# Design review: an antibody Fv against a TipAS domain

The site on this bacterial TipAS antibiotic-recognition domain-containing protein is mostly helical and mixes aromatic and aliphatic side chains with hydroxyls, amides and charges. A binder must cover the hydrophobic surface while giving polar groups partners to replace the water they lose. All structures and binding effects here are computed, and none has been tested by experiment.

Target: MTLQDSASEYLEQCRQALTVEQTKSLAETKNWSHVDKTRTHIDWDVLYKELTPLIDSSFPASPEVQAIITRHYSIASRFYLPSQKAYIGMALFYRDNPDMKVFHNAYHPKMVDFLSEAIFYYASRNL

Starting Fv: VH: QVQLVQSGAEVKKPGASVKVSCKAFGYRFISFVMHWVRQAPGQGLEWVGWIIPFLGITNYAQKFQGRVTMTRDTSISTAYMELSRLRSDDTAVYYCAREMPYFSALDIWGQGTMVTVSS VL: DIQMTQSPSSVSASVGDRVTIACRASESSNSGLNWYQQRPGKAPQLLIYAYYFLHSGVPSRFSGSGSGTDFTLTINSLQPEDFATYYCQQDYEDPFTFGGGTKLEIK

Predicted starting complex, target first:
């Protein structure tokens, strides 16, 4: 099962899970005041640069990619600990919002599509 | 396209209240924190507060505590800011602005709503 | 509250010049800093977030730098469209305060 093949009702549940968990965390922490957001951006930038050369040569489920996604989840976890559905919801958030898509696809034209399938695989297996 | 469209200019007398609306287009309204920022004529930007639309939870600058109320209607993707007991020094352009998730920068701004307070 | 002090309050420059705008935070513990451009009669627009990352569509002649309490915005080959007012903002601690602004005028 891939993100692309998933039912629309299930994907909406993932979007809802993200909304609930993310906004609860924002409220509880006064807008993520506990996070060094600049350090987090730097760490994600390094990770996306490592992912970029793999997009044309590997699969989302490959061990190399999944090791990178483990680190992506770890960085996301600085904000709050996403559930399986919420982490999949984060992948959908990147695709659903044009400016997030433009941001990620500046690394590679297929980044959002590749990253979202890699996140889906990771969350389905590990969360 | 992603945009924020605000209600039209308002002229009010001292002591009145004003309610400015900000309708979101092209993105999932409940997933983003919304800020309000004002700018008096010829002056700089002043942060008023933010609202978490899904929960309706707010945080206001101390200067506005007790006079500002931020609300939303998620069914029409619209945020509101109400300022009561208006004074002449509340004359300003009021902006809504969307927070960029994870980075807190304000990446999308409404066009602004001029509120003029005069006798 | 974290106060943000910008300098200079205004600067006159010619097309092609290099311009540097300074921003100082009152406390060193804040780490999130953004820059906005506001053209006359328009809403502000995001230029730089998290110190030095360019927002989508912002030309590479813009750059941000600094750490701790001292930050700068640099424009490396001033263009006619860059004549505007520039604001810094800290976004790490409520209230999310702005600097007083720097007006960049044509010489």
């Amino acid at each position: 099962m891939t993100l692309q093949d998933s039912a629309s009702e299930y994907l909406e549940q993932c979007r809802q899970a993200l909304t609930v968990e993310q906004t609860k965390s924002l409220a509880e922490t006064k807008n993520w005041s506990h996070v060094d957001k600049t350090r987090t951006h730097i760490d994600w930038d390094v990770l996306y640069k490592e992912l970029t050369p793999l997009i044309d040569s590997s699969f989302p489920a490959s061990p190399e990619v999944q090791a990178i996604i483990t680190r992506h989840y770890s960085i996301a976890s600085r904000f709050y600990l996403p559930s399986q559905k919420a982490y999949i919801g984060m992948a959908l958030f990147y695709r659903d919002n044009p400016d997030m898509k433009v941001f990620h696809n500046a690394y590679h034209p297929k980044m959002v599509d590749f990253l979202s399938e890699a996140i889906f695989y990771y969350a389905s297996r590990n969360l | 396209q992603v945009q924020l469209v605000q209600s039209g200019a308002e002229v009010k007398k001292p002591g009145a209240s004003v309610k400015v609306s900000c309708k979101a287009f092209g993105y999932r309204f409940i997933s983003f924190v919304m800020h309000w920022v004002r700018q008096a004529p010829g002056q700089g930007l002043e942060w008023v507060g933010w609202i978490i639309p899904f929960l309706g939870i707010t945080n206001y600058a101390q200067k506005f505590q007790g006079r500002v109320t931020m609300t939303r209607d998620t069914s029409i993707s619209t945020a509101y800011m109400e300022l009561s007991r208006l004074r002449s020094d509340d004359t300003a352009v009021y902006y809504c602005a969307r927070e960029m998730p994870y980075f807190s920068a304000l990446d999308i701004w409404g066009q602004g709503t001029m509120v003029t307070v005069s006798s | 509250d974290i106060q943000m002090t910008q300098s200079p309050s205004s600067v006159s420059a010619s097309v092609g010049d290099r311009v540097t705008i300074a921003c100082r935070a009152s406390e060193s513990s804040n780490s999130g800093l953004n820059w906005y451009q506001q053209r006359p009669g328009k809403a502000p627009q995001l230029l730089i977030y998290a110190y030095y990352f360019l927002h989508s569509g912002v030309p590479s002649r813009f750059s941000g730098s600094g750490s701790g309490t001292d930050f700068t915005l640099t424009i490396n080959s001033l263009q006619p469209e860059d004549f505007a007012t520039y604001y810094c903002q800290q976004d790490y601690e409520d209230p999310f305060t702005f600097g007083g602004g720097t007006k960049l005028e044509i010489k």

Binder residues carry HC (heavy chain) or LC (light chain), and unprefixed residues belong to the target. Numbering is sequential along each chain rather than by an antibody scheme.

At the start, CDR-H2 lies along the target from Thr19 to Asn31, CDR-H3 places HC Tyr102 among Trp32, Trp44, Phe79 and Met90, and CDR-L2 covers Thr38, His41 and Ile42. Each round alters the working design, the best so far, and is compared with it.

## Round 1: HC p.Tyr27Gln

HC p.Tyr27Gln ranks lower, so the starting design stays. The CDR-H1 tyrosine only grazes Asn97, and glutamine makes similarly faint contact with Phe93 and Asn97. Packing shifts elsewhere: some contacts form, but HC Val2 loses Pro98, HC Phe32 loses Asn97 and HC Ile52 loses Thr23. The ring may therefore matter as a support for its loop.

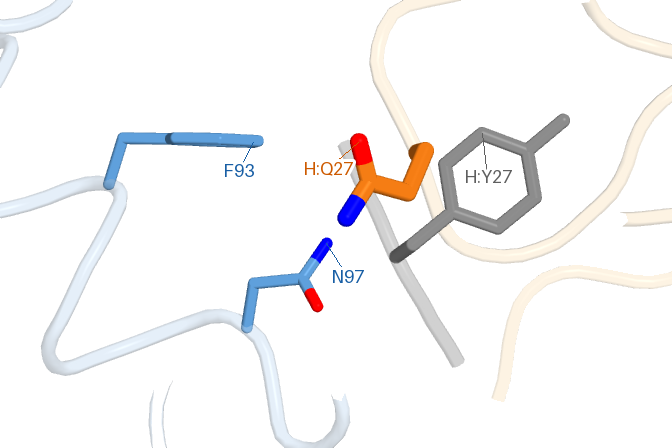
HC p.Tyr27Gln beside Phe93 and Asn97, with the old side chain gray, the new one orange and target residues blue. Each close-up shows one of several predicted models, with close polar atoms joined by dashes; a bond that most other predictions lack is treated as absent in the text.

## Round 2: HC p.Phe54Tyr

Predicted affinity holds steady with HC p.Phe54Tyr, which is not kept. Either ring at this CDR-H2 position rests on Thr19, Val20 and Thr23. Tyrosine adds a hydrogen bond to Gln16, while HC Val33 loses contact with Leu26. The new bond may only repay the cost of removing water from both partners.

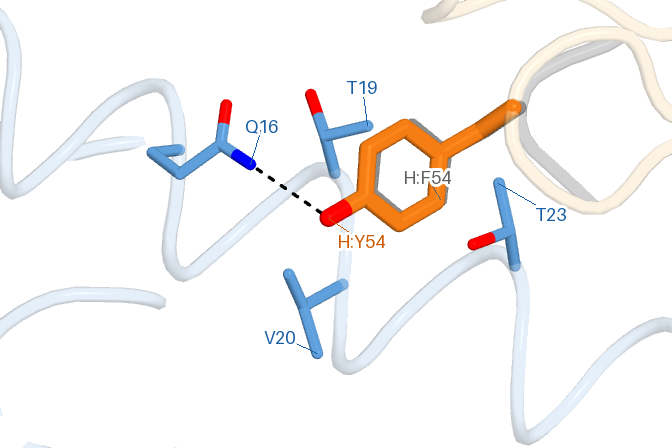
HC p.Phe54Tyr with target Gln16, Thr19, Val20 and Thr23.

## Round 3: LC p.Asp91Gln

LC p.Asp91Gln ranks higher and enters the working design. The CDR-L3 aspartate has no lasting target contact, and glutamine only brushes Asn31 and Lys37. Although HC Phe32 loses Asn97, CDR-H3 engages further: HC Tyr102 gains a backbone hydrogen bond to His41, HC Phe103 meets target Met100, and HC Ser104 settles against Lys37. Replacing a charge with a neutral amide plausibly helps that loop sit against the target.

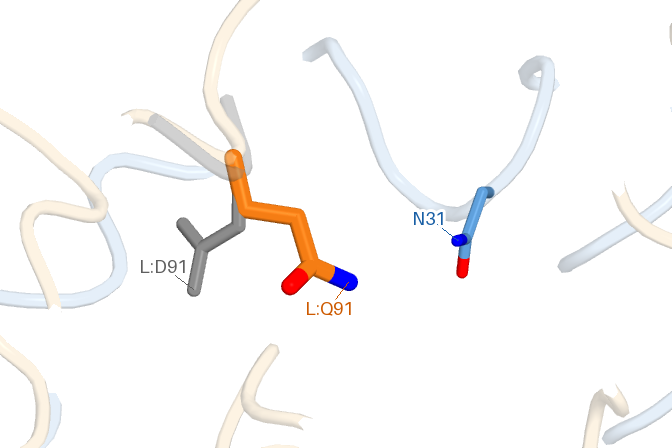
LC p.Asp91Gln with target Asn31.

## Round 4: HC p.Glu99Gln + LC p.Tyr51Thr

With HC p.Glu99Gln + LC p.Tyr51Thr, predicted affinity rises, and both changes carry forward. In CDR-H3, glutamine preserves glutamate's hydrogen bond to Asn31 without the charge. In CDR-L2, threonine hydrogen-bonds to Thr38, where tyrosine offers packing. HC Tyr102 also gains a hydrogen bond to Tyr80. An amide is generally cheaper to bury than a carboxylate, which may help, but this round cannot separate the two changes.

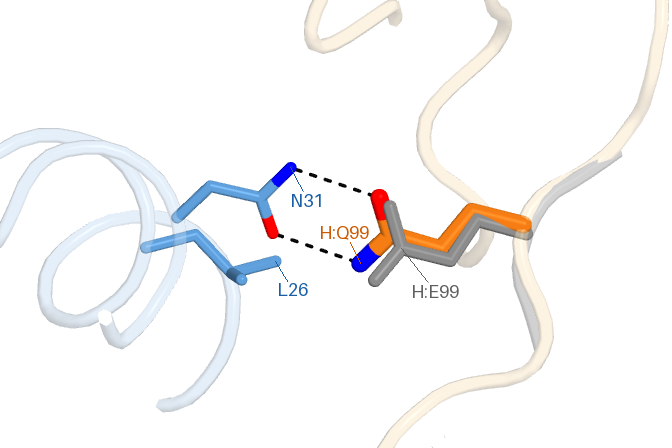
HC p.Glu99Gln with target Leu26 and Asn31.

## Round 5: LC p.Asn30Gly

LC p.Asn30Gly ranks about level and is set aside. The CDR-L1 asparagine hydrogen-bonds to the Ser33 backbone and lies against Val35 and Asp36, whereas glycine merely skims Asp36, Lys37 and Thr38. A new bond between the backbones of LC Ser31 and target Thr38 may offset the loss.

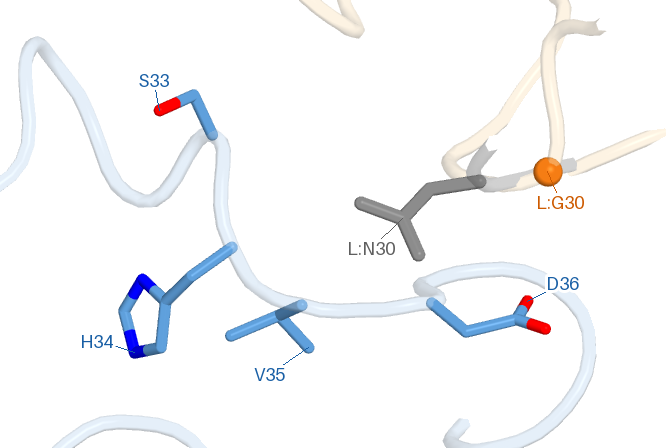
LC p.Asn30Gly with target Ser33, His34, Val35 and Asp36.

## Round 6: HC p.Leu55Ile + LC p.Thr51Tyr

The pair HC p.Leu55Ile + LC p.Thr51Tyr is predicted to bind about as well as the working design, which stands. Isoleucine covers Thr23 as leucine does, and the returning tyrosine trades the Thr38 hydrogen bond for packing. This hints that HC Gln99 matters more than LC Thr51 in round 4, although neither is tested alone.

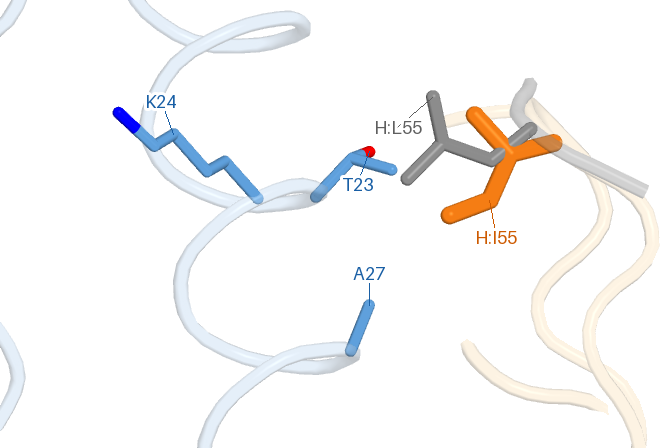
HC p.Leu55Ile with target Thr23, Lys24 and Ala27.

## Round 7: HC p.Phe54Val

With HC p.Phe54Val, predicted affinity falls, so phenylalanine stays. Valine still reaches Thr19 and Thr23 but gives up Val20. HC Ile30 also loses Thr19, and HC Tyr102 loses its bond to Tyr80. Since tyrosine is tolerated, this helix face appears to favor the breadth of a ring.

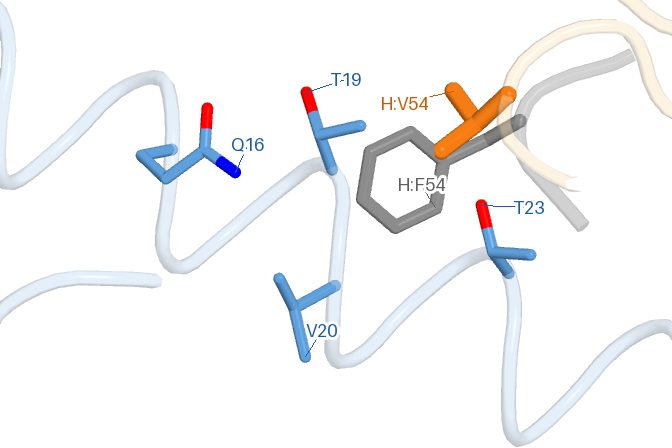
HC p.Phe54Val with target Gln16, Thr19, Val20 and Thr23.

## Round 8: HC p.Phe32Leu

HC p.Phe32Leu leaves the ranking about the same and is not adopted. Leucine takes over the contact this CDR-H1 ring makes with Phe93, suggesting that hydrophobic bulk suffices here without aromaticity.

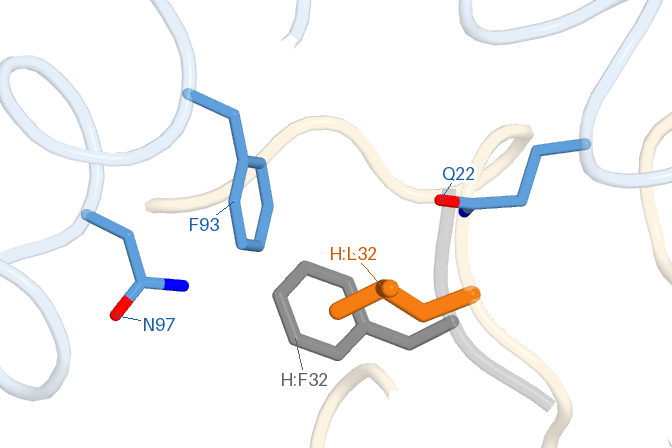
HC p.Phe32Leu with target Gln22, Phe93 and Asn97.

## Round 9: HC p.Phe54Tyr

HC p.Phe54Tyr, now on the updated working design, again ranks about level and is dropped. The ring keeps Thr19, Val20 and Thr23, and its hydroxyl bonds to Gln16. No other contact is lost this time, so the extra bond itself seems worth little.

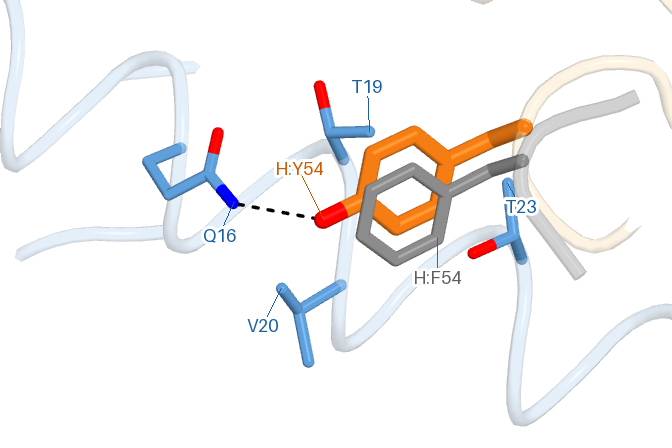
HC p.Phe54Tyr beside target Gln16, Thr19, Val20 and Thr23.

## Round 10: LC p.Thr51Val + p.Phe96Ile

LC p.Thr51Val + p.Phe96Ile makes little difference to predicted affinity, and neither change is kept. Valine resembles threonine in shape but lacks its hydroxyl, so it touches Thr38 without a hydrogen bond. In CDR-L3, isoleucine loses phenylalanine's contact with Asn31. Neither lost interaction looks essential.

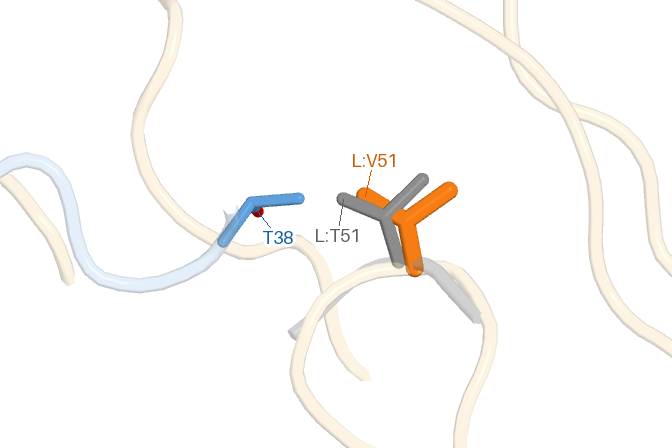
LC p.Thr51Val with target Thr38.

## Round 11: LC p.Asn30Tyr

LC p.Asn30Tyr roughly ties with the working design and does not replace it. Tyrosine retains contact with Val35 and Asp36 but forfeits the bond to the Ser33 backbone. With glycine also tolerated, this position appears permissive about size.

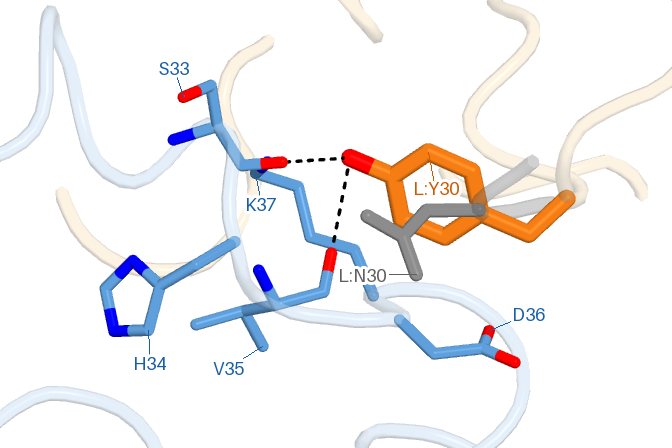
LC p.Asn30Tyr with target Ser33 through Lys37.

## Round 12: HC p.Arg98Tyr

HC p.Arg98Tyr is predicted to bind about equally well, and arginine stays. The salt bridge from CDR-H3 to Asp99 disappears, and tyrosine finds no stable partner. New packing of HC Arg28 against Arg15 and HC Phe32 against Gln22 may compensate, or the bridge may contribute little.

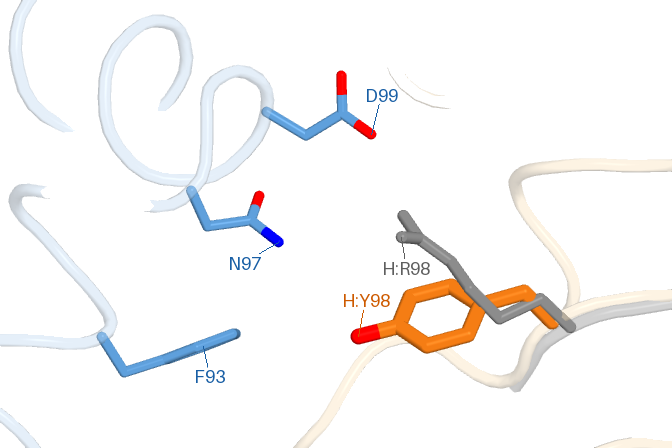
HC p.Arg98Tyr with target Phe93, Asn97 and Asp99.

## Round 13: LC p.Leu33Arg

After LC p.Leu33Arg the ranking hardly moves, so leucine remains. Neither side chain at this CDR-L1 position engages the target consistently. Elsewhere, LC Gln91 gains a hydrogen bond to Thr38 and HC Ile57 loses Ala27. The contacts do not explain why the added charge is tolerated.

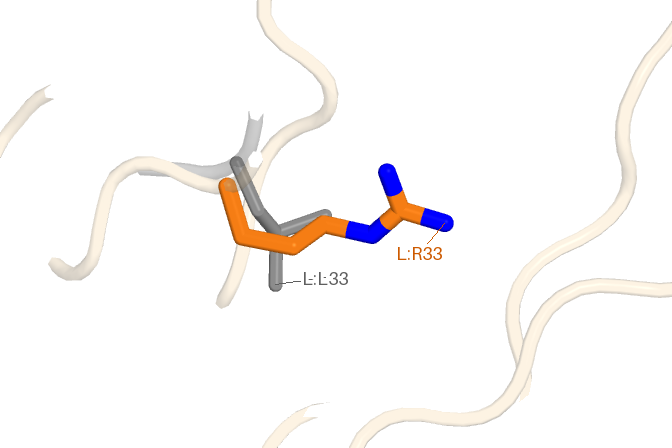
LC p.Leu33Arg, with no target residue near enough to draw.

## Round 14: LC p.Tyr52Glu

LC p.Tyr52Glu leaves predicted affinity essentially unchanged and is not carried forward. The CDR-L2 tyrosine leans on Thr38 and Ile42, while glutamate scarcely reaches Ile42. This ring seems dispensable, though a new hydrogen bond from HC Arg28 to Gln16 could mask a cost.

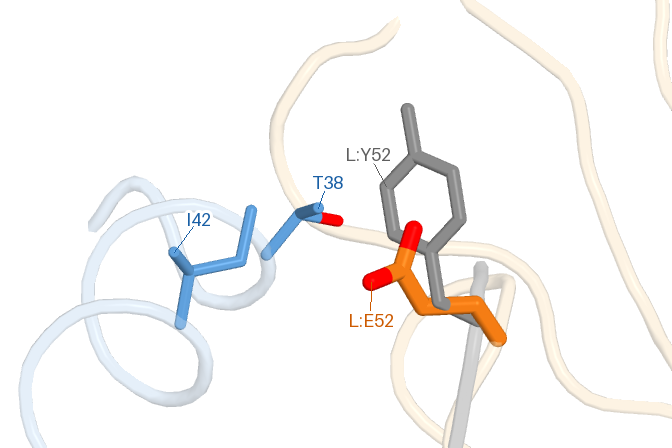
LC p.Tyr52Glu with target Thr38 and Ile42.

## Round 15: HC p.Arg28Glu

HC p.Arg28Glu ranks about the same, and the working design holds. Reversing this CDR-H1 charge removes the salt bridge to Glu12 and leaves only a glancing contact with Asn97. Water may screen the ion pair enough that it adds little.

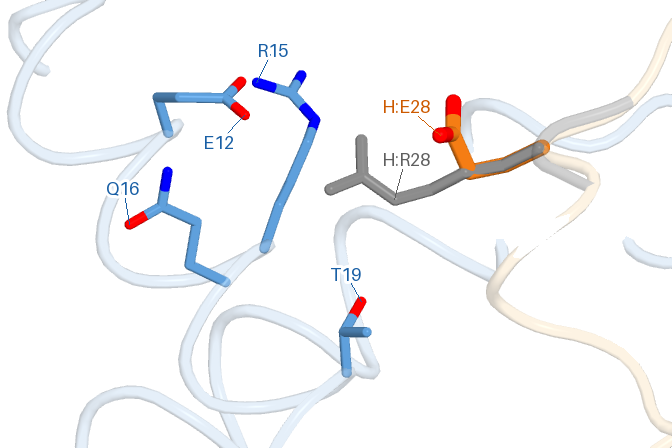
HC p.Arg28Glu with target Glu12, Arg15, Gln16 and Thr19.

## Round 16: HC p.Ser31Asp

HC p.Ser31Asp is predicted to bind better and is kept. Both CDR-H1 residues make a backbone hydrogen bond to Gln22. Aspartate adds a bond to Thr19, which serine makes in the starting model but not in the working design. HC Tyr102 gains packing against Gln22, while HC Ile57 loses Ala27. A carboxylate is a strong acceptor for a threonine hydroxyl and may hold the loop more steadily on this helix.

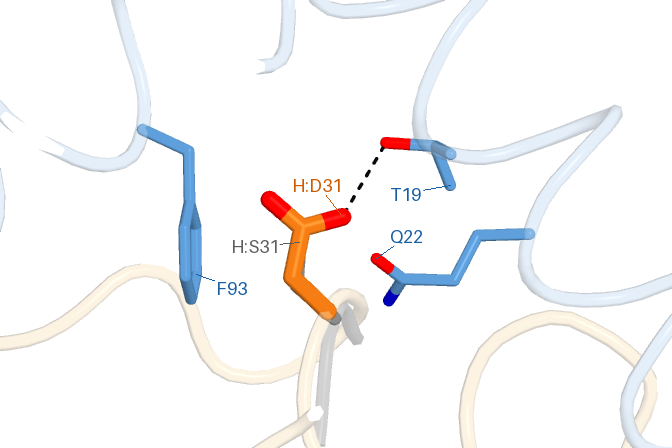
HC p.Ser31Asp with target Thr19, Gln22 and Phe93.

## HC p.Ser31Asp + p.Glu99Gln with LC p.Tyr51Thr + p.Asp91Gln

The best design overall combines the changes from rounds 3, 4 and 16. It ranks far higher than the start, and its interface is modeled with confidence.

Final Fv: VH: QVQLVQSGAEVKKPGASVKVSCKAFGYRFIDFVMHWVRQAPGQGLEWVGWIIPFLGITNYAQKFQGRVTMTRDTSISTAYMELSRLRSDDTAVYYCARQMPYFSALDIWGQGTMVTVSS VL: DIQMTQSPSSVSASVGDRVTIACRASESSNSGLNWYQQRPGKAPQLLIYATYFLHSGVPSRFSGSGSGTDFTLTINSLQPEDFATYYCQQQYEDPFTFGGGTKLEIK

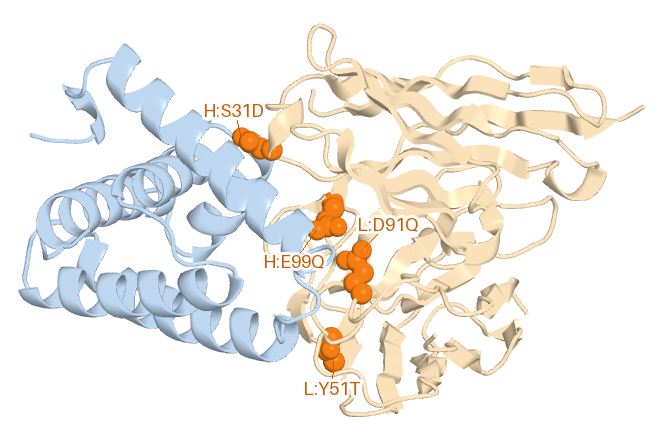
The whole final complex, with the target pale blue, the binder pale orange and side chains that differ from the start as orange spheres.

## What this target wants from a binder

The modeled interface centers on CDR-H3. HC Tyr102 sits among Trp32, Trp44, Phe79, Tyr80 and Met90, flanked by HC Pro101 on Phe93 and HC Phe103 on target His41, Met100 and Phe103. LC Tyr49 and LC Phe53 add rings around His41. None of these binder positions is varied, so the case for their hydrophobic side chains rests on contacts alone.

Around that center, the predictions favor an aromatic ring at HC 54 spanning Thr19, Val20 and Thr23, aspartate at HC 31 facing Thr19, and neutral glutamine at LC 91. Glutamine at HC 99, bonded to Asn31, is favored together with threonine at LC 51, although the latter seems replaceable. Phenylalanine or leucine serves at HC 32.

The predictions argue against shrinking HC 54 to valine, replacing HC Tyr27 with glutamine, or keeping aspartate at LC 91. The last two show that a residue can matter with almost no target contact. Conversely, the salt bridges to Glu12 and Asp99 can each be lost at little predicted cost, and a hydrogen bond from HC 54 to Gln16 brings no clear gain.